# Designing a minibinder against a DUF1993 protein from Kaistia

This site on the DUF1993 domain-containing protein from Kaistia mixes oily side chains with arginines, carboxylates and exposed loop backbone. Covering nonpolar surface is generally favorable, but stripping water from the polar groups beside it carries a cost unless a binder offers them new partners.

The target sequence is: MADFYSISVPVLIRYLRQLDGLLVRVADFAAARGVSEADLLALSLSTDMFDLRRQVLIAAGFSIRALRPIAPALAAVPNAEAATIVELHARIAERIDALSRLEPGDINGKEAVRVIETAGEAEFETDALTFLTQYALPNFFFHFMTAFAILRQASVLIGKADFDGFHAYPPGFRFV

The starting minibinder, 67 residues long, is: GDDDDDDMERFKARGRRYLERRLEKGKNPETTRATLDKLDNADSLASIKDIMWEFQQAFDLDPFDLF

Predicted starting complex, target first:
Amino acid sequence: MADFYSISVPVLIRYLRQLDGLLVRVADFAAARGVSEADLLALSLSTDMFDLRRQVLIAAGFSIRALRPIAPALAAVPNAEAATIVELHARIAERIDALSRLEPGDINGKEAVRVIETAGEAEFETDALTFLTQYALPNFFFHFMTAFAILRQASVLIGKADFDGFHAYPPGFRFV
Amino acid sequence: GDDDDDDMERFKARGRRYLERRLEKGKNPETTRATLDKLDNADSLASIKDIMWEFQQAFDLDPFDLF
């Protein structure tokens, strides 16, 4: 049976690495097409949705917010702005680093800890396992995929491999 | 344009409700009042979005837009 650590920390780290990979693709596209990185970061799917820069920051923020209620070490992660792709890389690296320092004992056994959170304008209370699986991970992926969709709309040639890393393996490859 | 003005009014109203609820709960009252003043005096959708974003980032809150 999977434990609380194994369904959280390595999942978040994996997809933070994938998100960082999207930023590499943005930089490559900008250079290849002679398009400003700042202009790409300002793109959104609509005027009522956050732009690419903020989507990446929100996704990265959820990777810490997902476990901060039960992992006190994450309280020290700074909530710093990022205006450039270089700065966005740094924000993601800081979060991977913080998550990588967590041990299974920091997480396992805390499934029932009560979490009070604000989702937009709503406040709710739940246990930490439900918070992770039904709120934080879905919102992490929502903002990840919104960033992905902005890039696809802008004709950045990314696909499922850039999202999950699994579609990048040769035919017949198996993890185990 | 007219769509931008409508979006500005909707976002301002949403931001005001959000900040007023935080103030009623006594959460960061000095900064929340200051942010309400900034919001009331904002004259563009972009500045309203920036005001709310900065507040929500400063307190590590789940940010929102009109979506």

Every structure and binding verdict here comes from calculation rather than experiment. Each design is made from, and compared with, the best one so far, called the parent sequence. Edits always refer to binder residues.

1. What follows from R14A in the first helix and D62P in the C-terminal loop? Predicted binding is about the same, so the parent sequence stays. Alanine gives up a salt bridge to target E121, while proline trades hydrogen bonds with target Y135 and the G120 backbone for contact with target R65. Either those polar bonds are worth little, or the new contacts offset their loss.

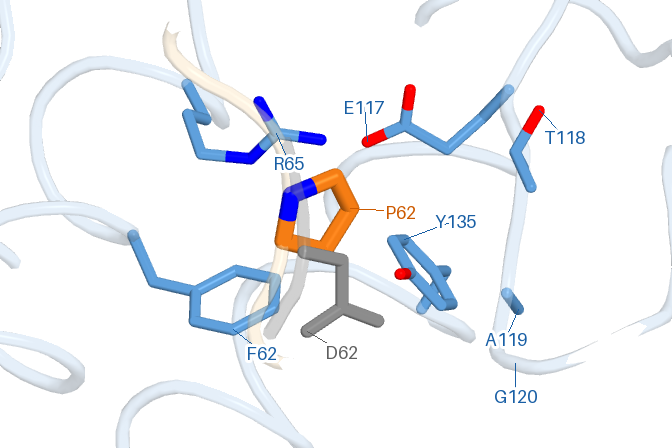
D62P, with the old side chain gray, the new one orange, and target residues including R65, G120 and Y135 blue. Dashes in these pictures mark polar contacts in a single prediction; the text counts only contacts that most of the models share.

2. How does the binder fare with K49E in the third helix and P63V and F67E in the loop? It is a poorer predicted binder. In the parent sequence, K49 hydrogen-bonds to the target's T47 backbone, P63 rests against target F50 and I58, and F67 meets target D48, M49 and F142. The edited binder cannot be placed reliably, so repulsion between its new glutamates and target D48 is only a possible explanation.

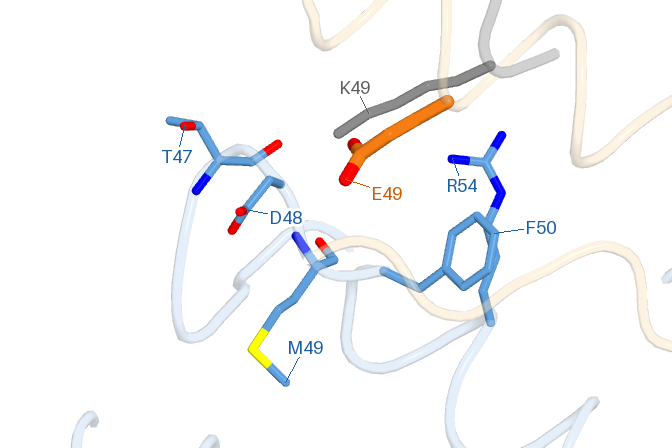
K49E beside target T47, D48, M49, F50 and R54.

3. What happens when W53L in the third helix accompanies D65M in the loop? The design is predicted to bind far worse, and its placement is uncertain. Binder W53 had spanned target F50, R54, L57 and I58 and hydrogen-bonded to E81, while binder D65 had bonded to the target's F50 backbone. Leucine lacks both the breadth and the NH of an indole, a likely cost, though the two edits are not separated.

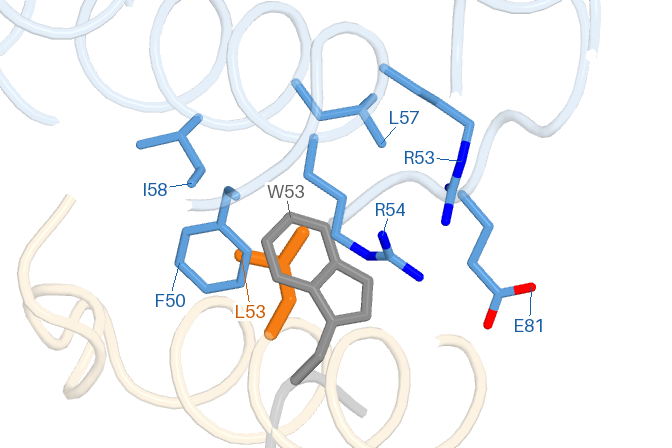
W53L among target F50, R54, L57, I58 and E81.

4. Does swapping two aromatics for aliphatics, Y18L in the first helix and F64I in the loop, matter? The calculation shows no real preference, and neither edit is kept. Tyrosine lay against target G120 and E121, whereas leucine only grazes G120. Isoleucine preserves the phenylalanine's contact with that glycine. This target loop seems not to require an aromatic partner at either position.

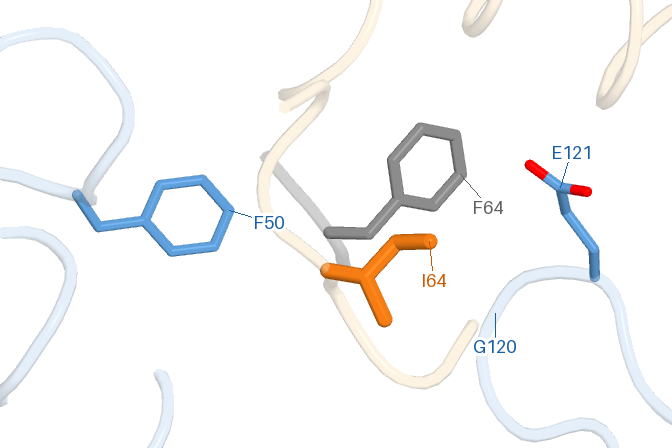
F64I with target F50, G120 and E121.

5. What comes of D2E and R21K in the first helix, combined with D62P? The result is a better predicted binder and becomes the parent sequence. Position 2 stays off the interface, and lysine keeps arginine's hydrogen bond to the target's E121 backbone. Proline again meets target R65, while binder D60 gains contact with target P78 and the N79 backbone. Proline may steady the loop, but similar contacts brought no net gain in design 1, so it cannot take sole credit.

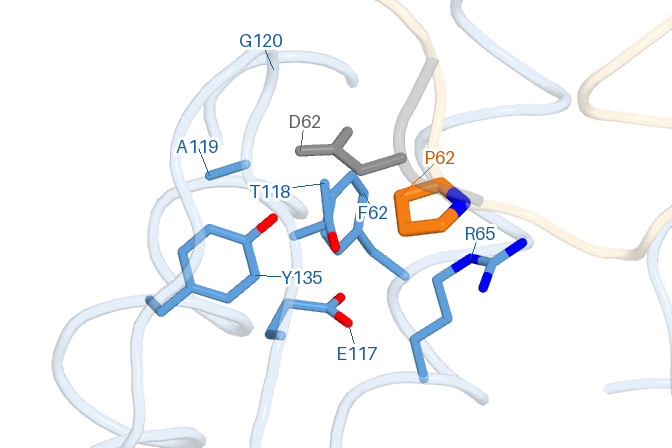
D62P near target F62, R65, G120 and Y135.

6. How do two edits that preserve charge, K49R and the loop edit D60E, affect binding? They are expected to reduce affinity. Arginine retains lysine's bonds to the target backbone at T47 and M49 but brings its charge close to target R54. Glutamate loses aspartate's salt bridges with target R65 and R68. Both changes suggest that the reach of a charged side chain matters as well as its sign.

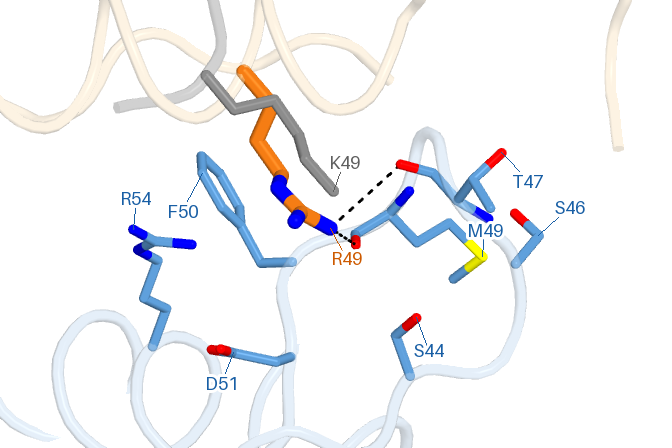
K49R alongside target T47, M49, F50 and R54.

7. What is the effect of R17Q and K21Y in the first helix with L61A in the loop? The calculation strongly disfavors them. Glutamine drops a salt bridge to target E121, and tyrosine leans against that residue without lysine's hydrogen bond to its backbone. Position 61 also loses its backbone bonds to target R65 and N79. Loosening two separate regions at once may explain the size of the drop.

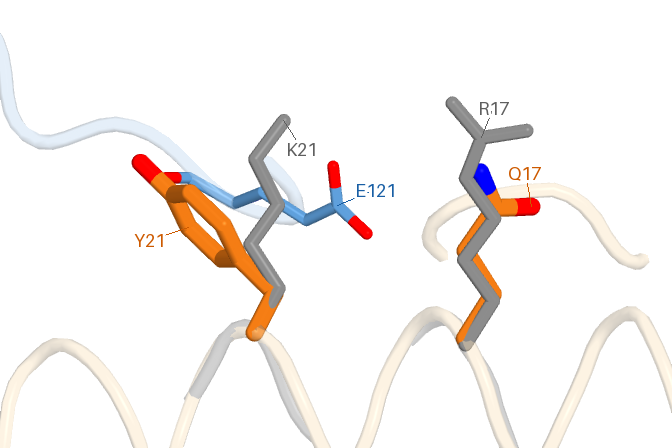
K21Y and R17Q near target E121, with the old binder overlaid on the new pose.

8. Where do F11K in the first helix and P62Q in the loop lead? They yield a poorer predicted binder. Lysine loses the phenylalanine's contact with target D48. Glutamine stays against target R65 and adds contact with F62 and a hydrogen bond to Y135. These gains apparently fail to repay the loss of the aromatic ring, the proline's rigidity, or both.

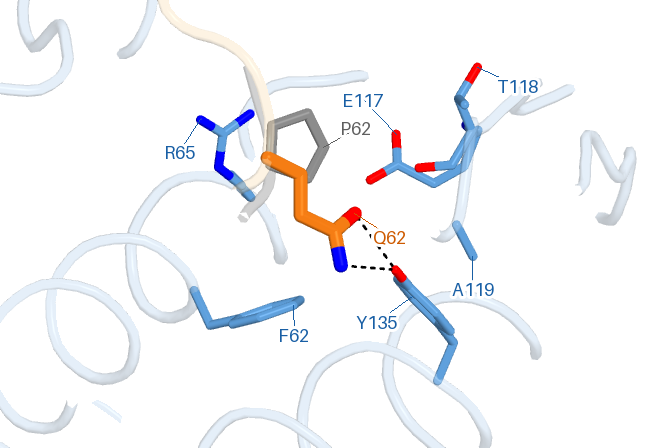
P62Q with target F62, R65 and Y135.

9. How does the loop respond to L61V, P63E and D65N? This design is predicted to bind worse. Valine loses the backbone bonds to target R65 and N79, and asparagine gives up faint contacts with target F50 and H143. Glutamate gains a salt bridge to target R65 but leaves target I58, which proline had covered. A new ion pair seems insufficient to replace the loop's earlier fit.

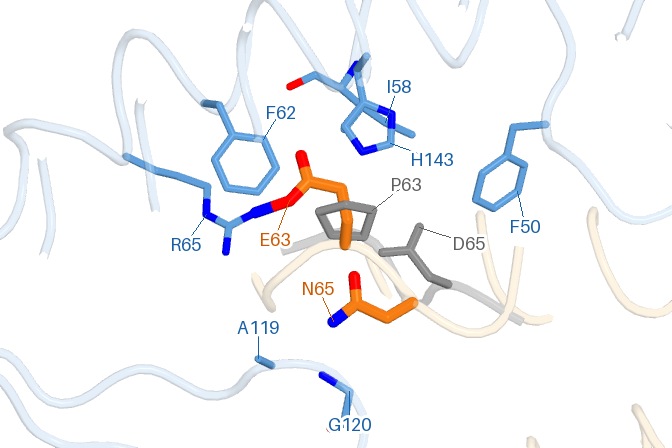
P63E and D65N amid target F50, I58, F62, R65 and H143.

10. What if K49F and W53F put phenylalanines on the third helix, together with D60E? Affinity is expected to fall sharply, and no dependable bound structure emerges. Phenylalanine cannot supply the hydrogen bonds that binder K49 made to the target backbone or that W53 made to target E81. D60E also lost its salt bridges in design 6. Any of these could contribute.

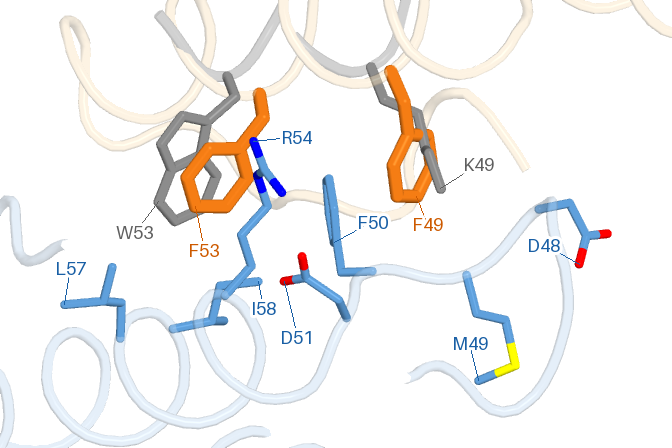
W53F and K49F near target M49, F50, R54, L57 and I58.

11. How does the pairing of W53S and P62Y turn out? It makes a far poorer predicted binder, with no trustworthy position on the target. Serine is probably too small to cover target F50, L57 and I58 as tryptophan did. Tyrosine also replaces the compact proline beside target R65, so the damage cannot be assigned to position 53 alone.

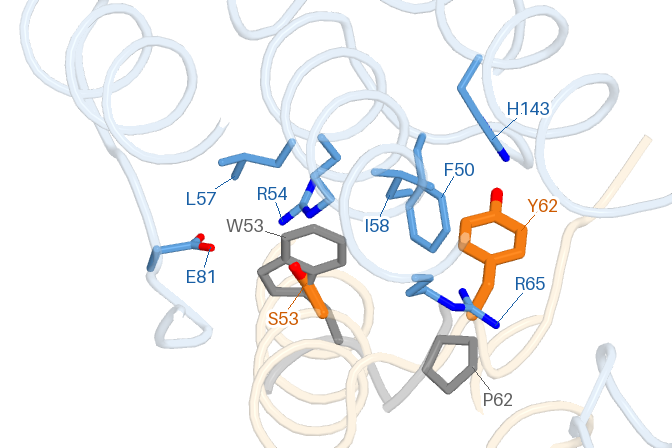
P62Y and W53S with target F50, L57, I58, R65 and E81.

12. What does a more hydrophobic loop, made by D60I and P62W, do? It is heavily disfavored by the calculation. Isoleucine cannot reproduce aspartate's salt bridges to target R65 and R68, and tryptophan puts much more bulk where proline met R65. Lost charge pairing and crowding are plausible causes, but the modelled complex is too uncertain to show either.

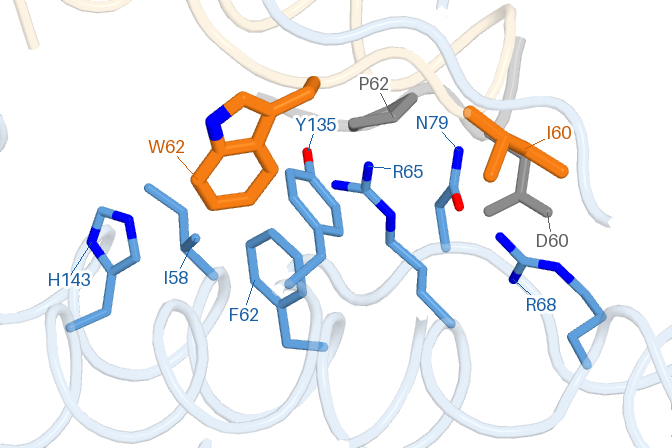
D60I and P62W beside target F62, R65, R68 and N79.

13. How do F11W in the first helix and K49M in the third compare with the parent sequence? The pair is expected to enhance affinity, and both edits are carried forward. Methionine gives up lysine's hydrogen bonds and lies along target D48, M49 and F50. Tryptophan only brushes target D48 and F50, where phenylalanine had rested on D48, while binder L45 gains contact with target T47 and D48. A flexible, uncharged chain may suit this loop, though neither edit is tested alone.

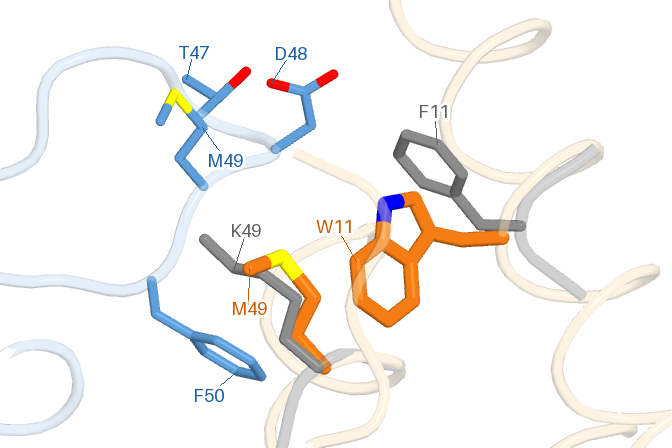
K49M and F11W with target T47, D48, M49 and F50.

14. What results from D7A in the first helix and Q57M in the third? The design is predicted to bind better and becomes the parent sequence. Aspartate had sat close to target D48, and alanine touches that residue without a like charge. Methionine loses glutamine's hydrogen bonds to target N79 and A80, but lies against N79 and E81 and bonds to N79 through its own backbone. Reduced repulsion, closer packing or both may be responsible.

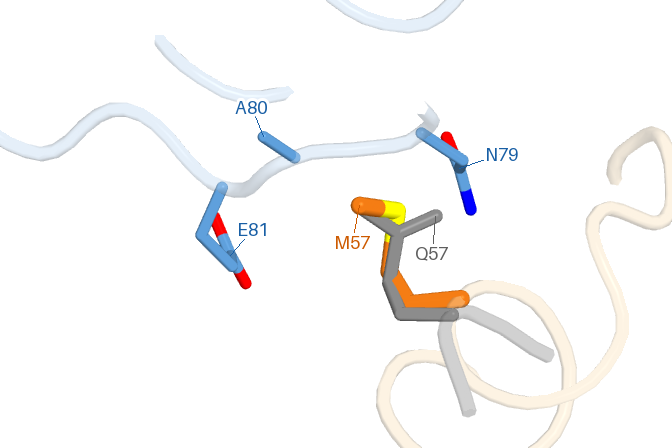
Q57M next to target N79, A80 and E81.

15. Do D3E and K12R in the first helix, with A58E in the third, alter binding? Predicted affinity is essentially unchanged, and the parent sequence stands. None of these positions holds a lasting contact with the target before or after editing, which probably explains the result. Elsewhere, the binder's F67 backbone gains a bond to target Q55 as binder W11 eases away from target D48.

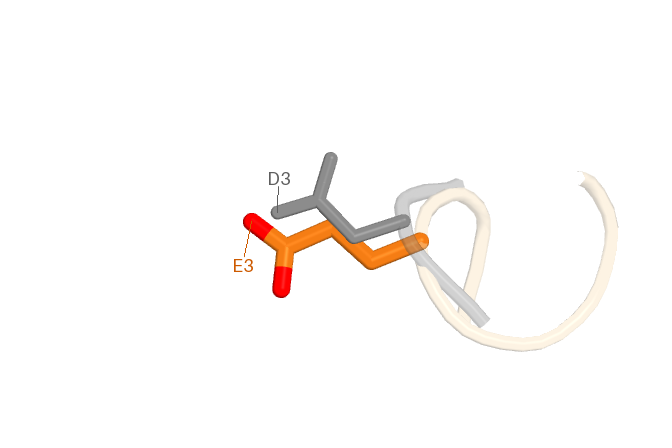
D3E, with no target residue near enough to draw.

16. What is the outcome of the loop edits D60G and P62V? The calculation disfavors them. Valine keeps proline's contacts with target F62 and R65, and glycine keeps the backbone bond to R65. However, the salt bridges to target R65 and R68 vanish, and binder M57 loses contact with target E81. The missing carboxylate is a likely cause, although a more flexible loop could also contribute.

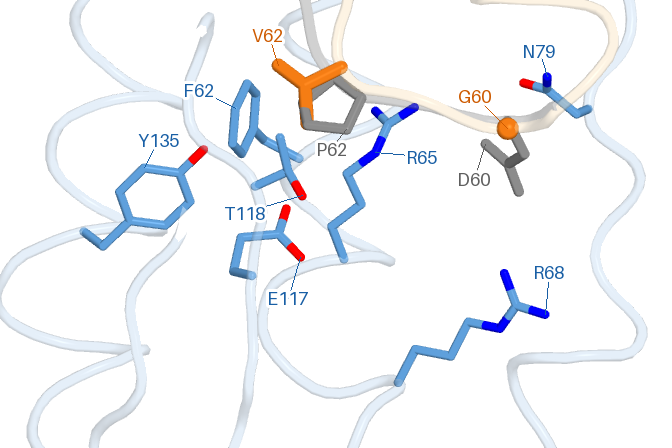
P62V and D60G among target F62, R65, R68 and N79.

17. What changes with S47A and Q56S in the third helix? The design is predicted to bind about as well as the parent sequence and is not adopted. Binder position 47 remains off the interface. Glutamine had only skimmed target F50, and serine bonds to target N79 through its backbone while binder M57 loses such a bond. The contacts appear to be redistributed without net gain.

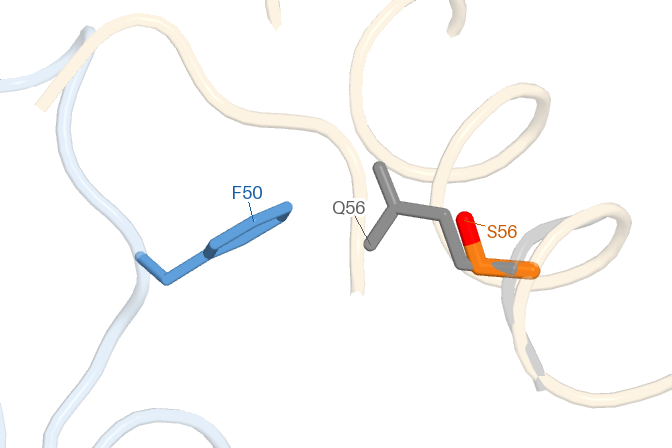
Q56S near target F50.

The best design overall is design 14, a far better predicted binder than the start, with a confidently modelled interface. It carries D2E, D7A, F11W, R21K, K49M, Q57M and D62P.

Its sequence is: GEDDDDAMERWKARGRRYLEKRLEKGKNPETTRATLDKLDNADSLASIMDIMWEFQMAFDLPPFDLF

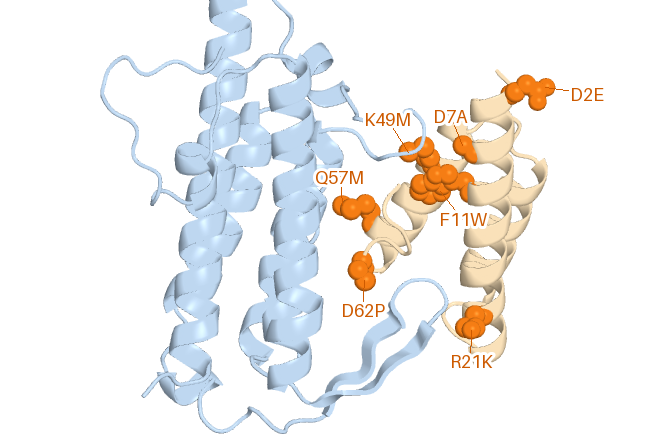
The final complex, with the target pale blue, the binder pale orange, and side chains that differ from the start as orange spheres.

Because the edits come in groups, the preferences of single positions are inferences. The predictions favor tryptophan at binder position 53, covering target F50, L57 and I58 and hydrogen-bonding to E81; every design that replaces it is predicted to bind far worse. They favor flexible methionines on either side, at 49 and 57. Near target D48, they favor a small neutral residue at binder position 7 and an aromatic one at 11.

In the binder's loop, the calculation prefers aspartate at 60 to pair with target R65 and R68, leucine at 61 with its backbone bonded to R65, and prolines at 62 and 63 against the target surface around I58 and F62. Further polar contacts complete the modelled interface: binder R17 and K21 meet target E121, binder K25 meets target E123, binder R10 meets target D48, and binder D50 meets target R54. The predictions argue against shrinking position 53, lengthening or neutralizing the acid at 60, removing the basic residues at 17 and 21, and placing like charges beside target D48 or R54.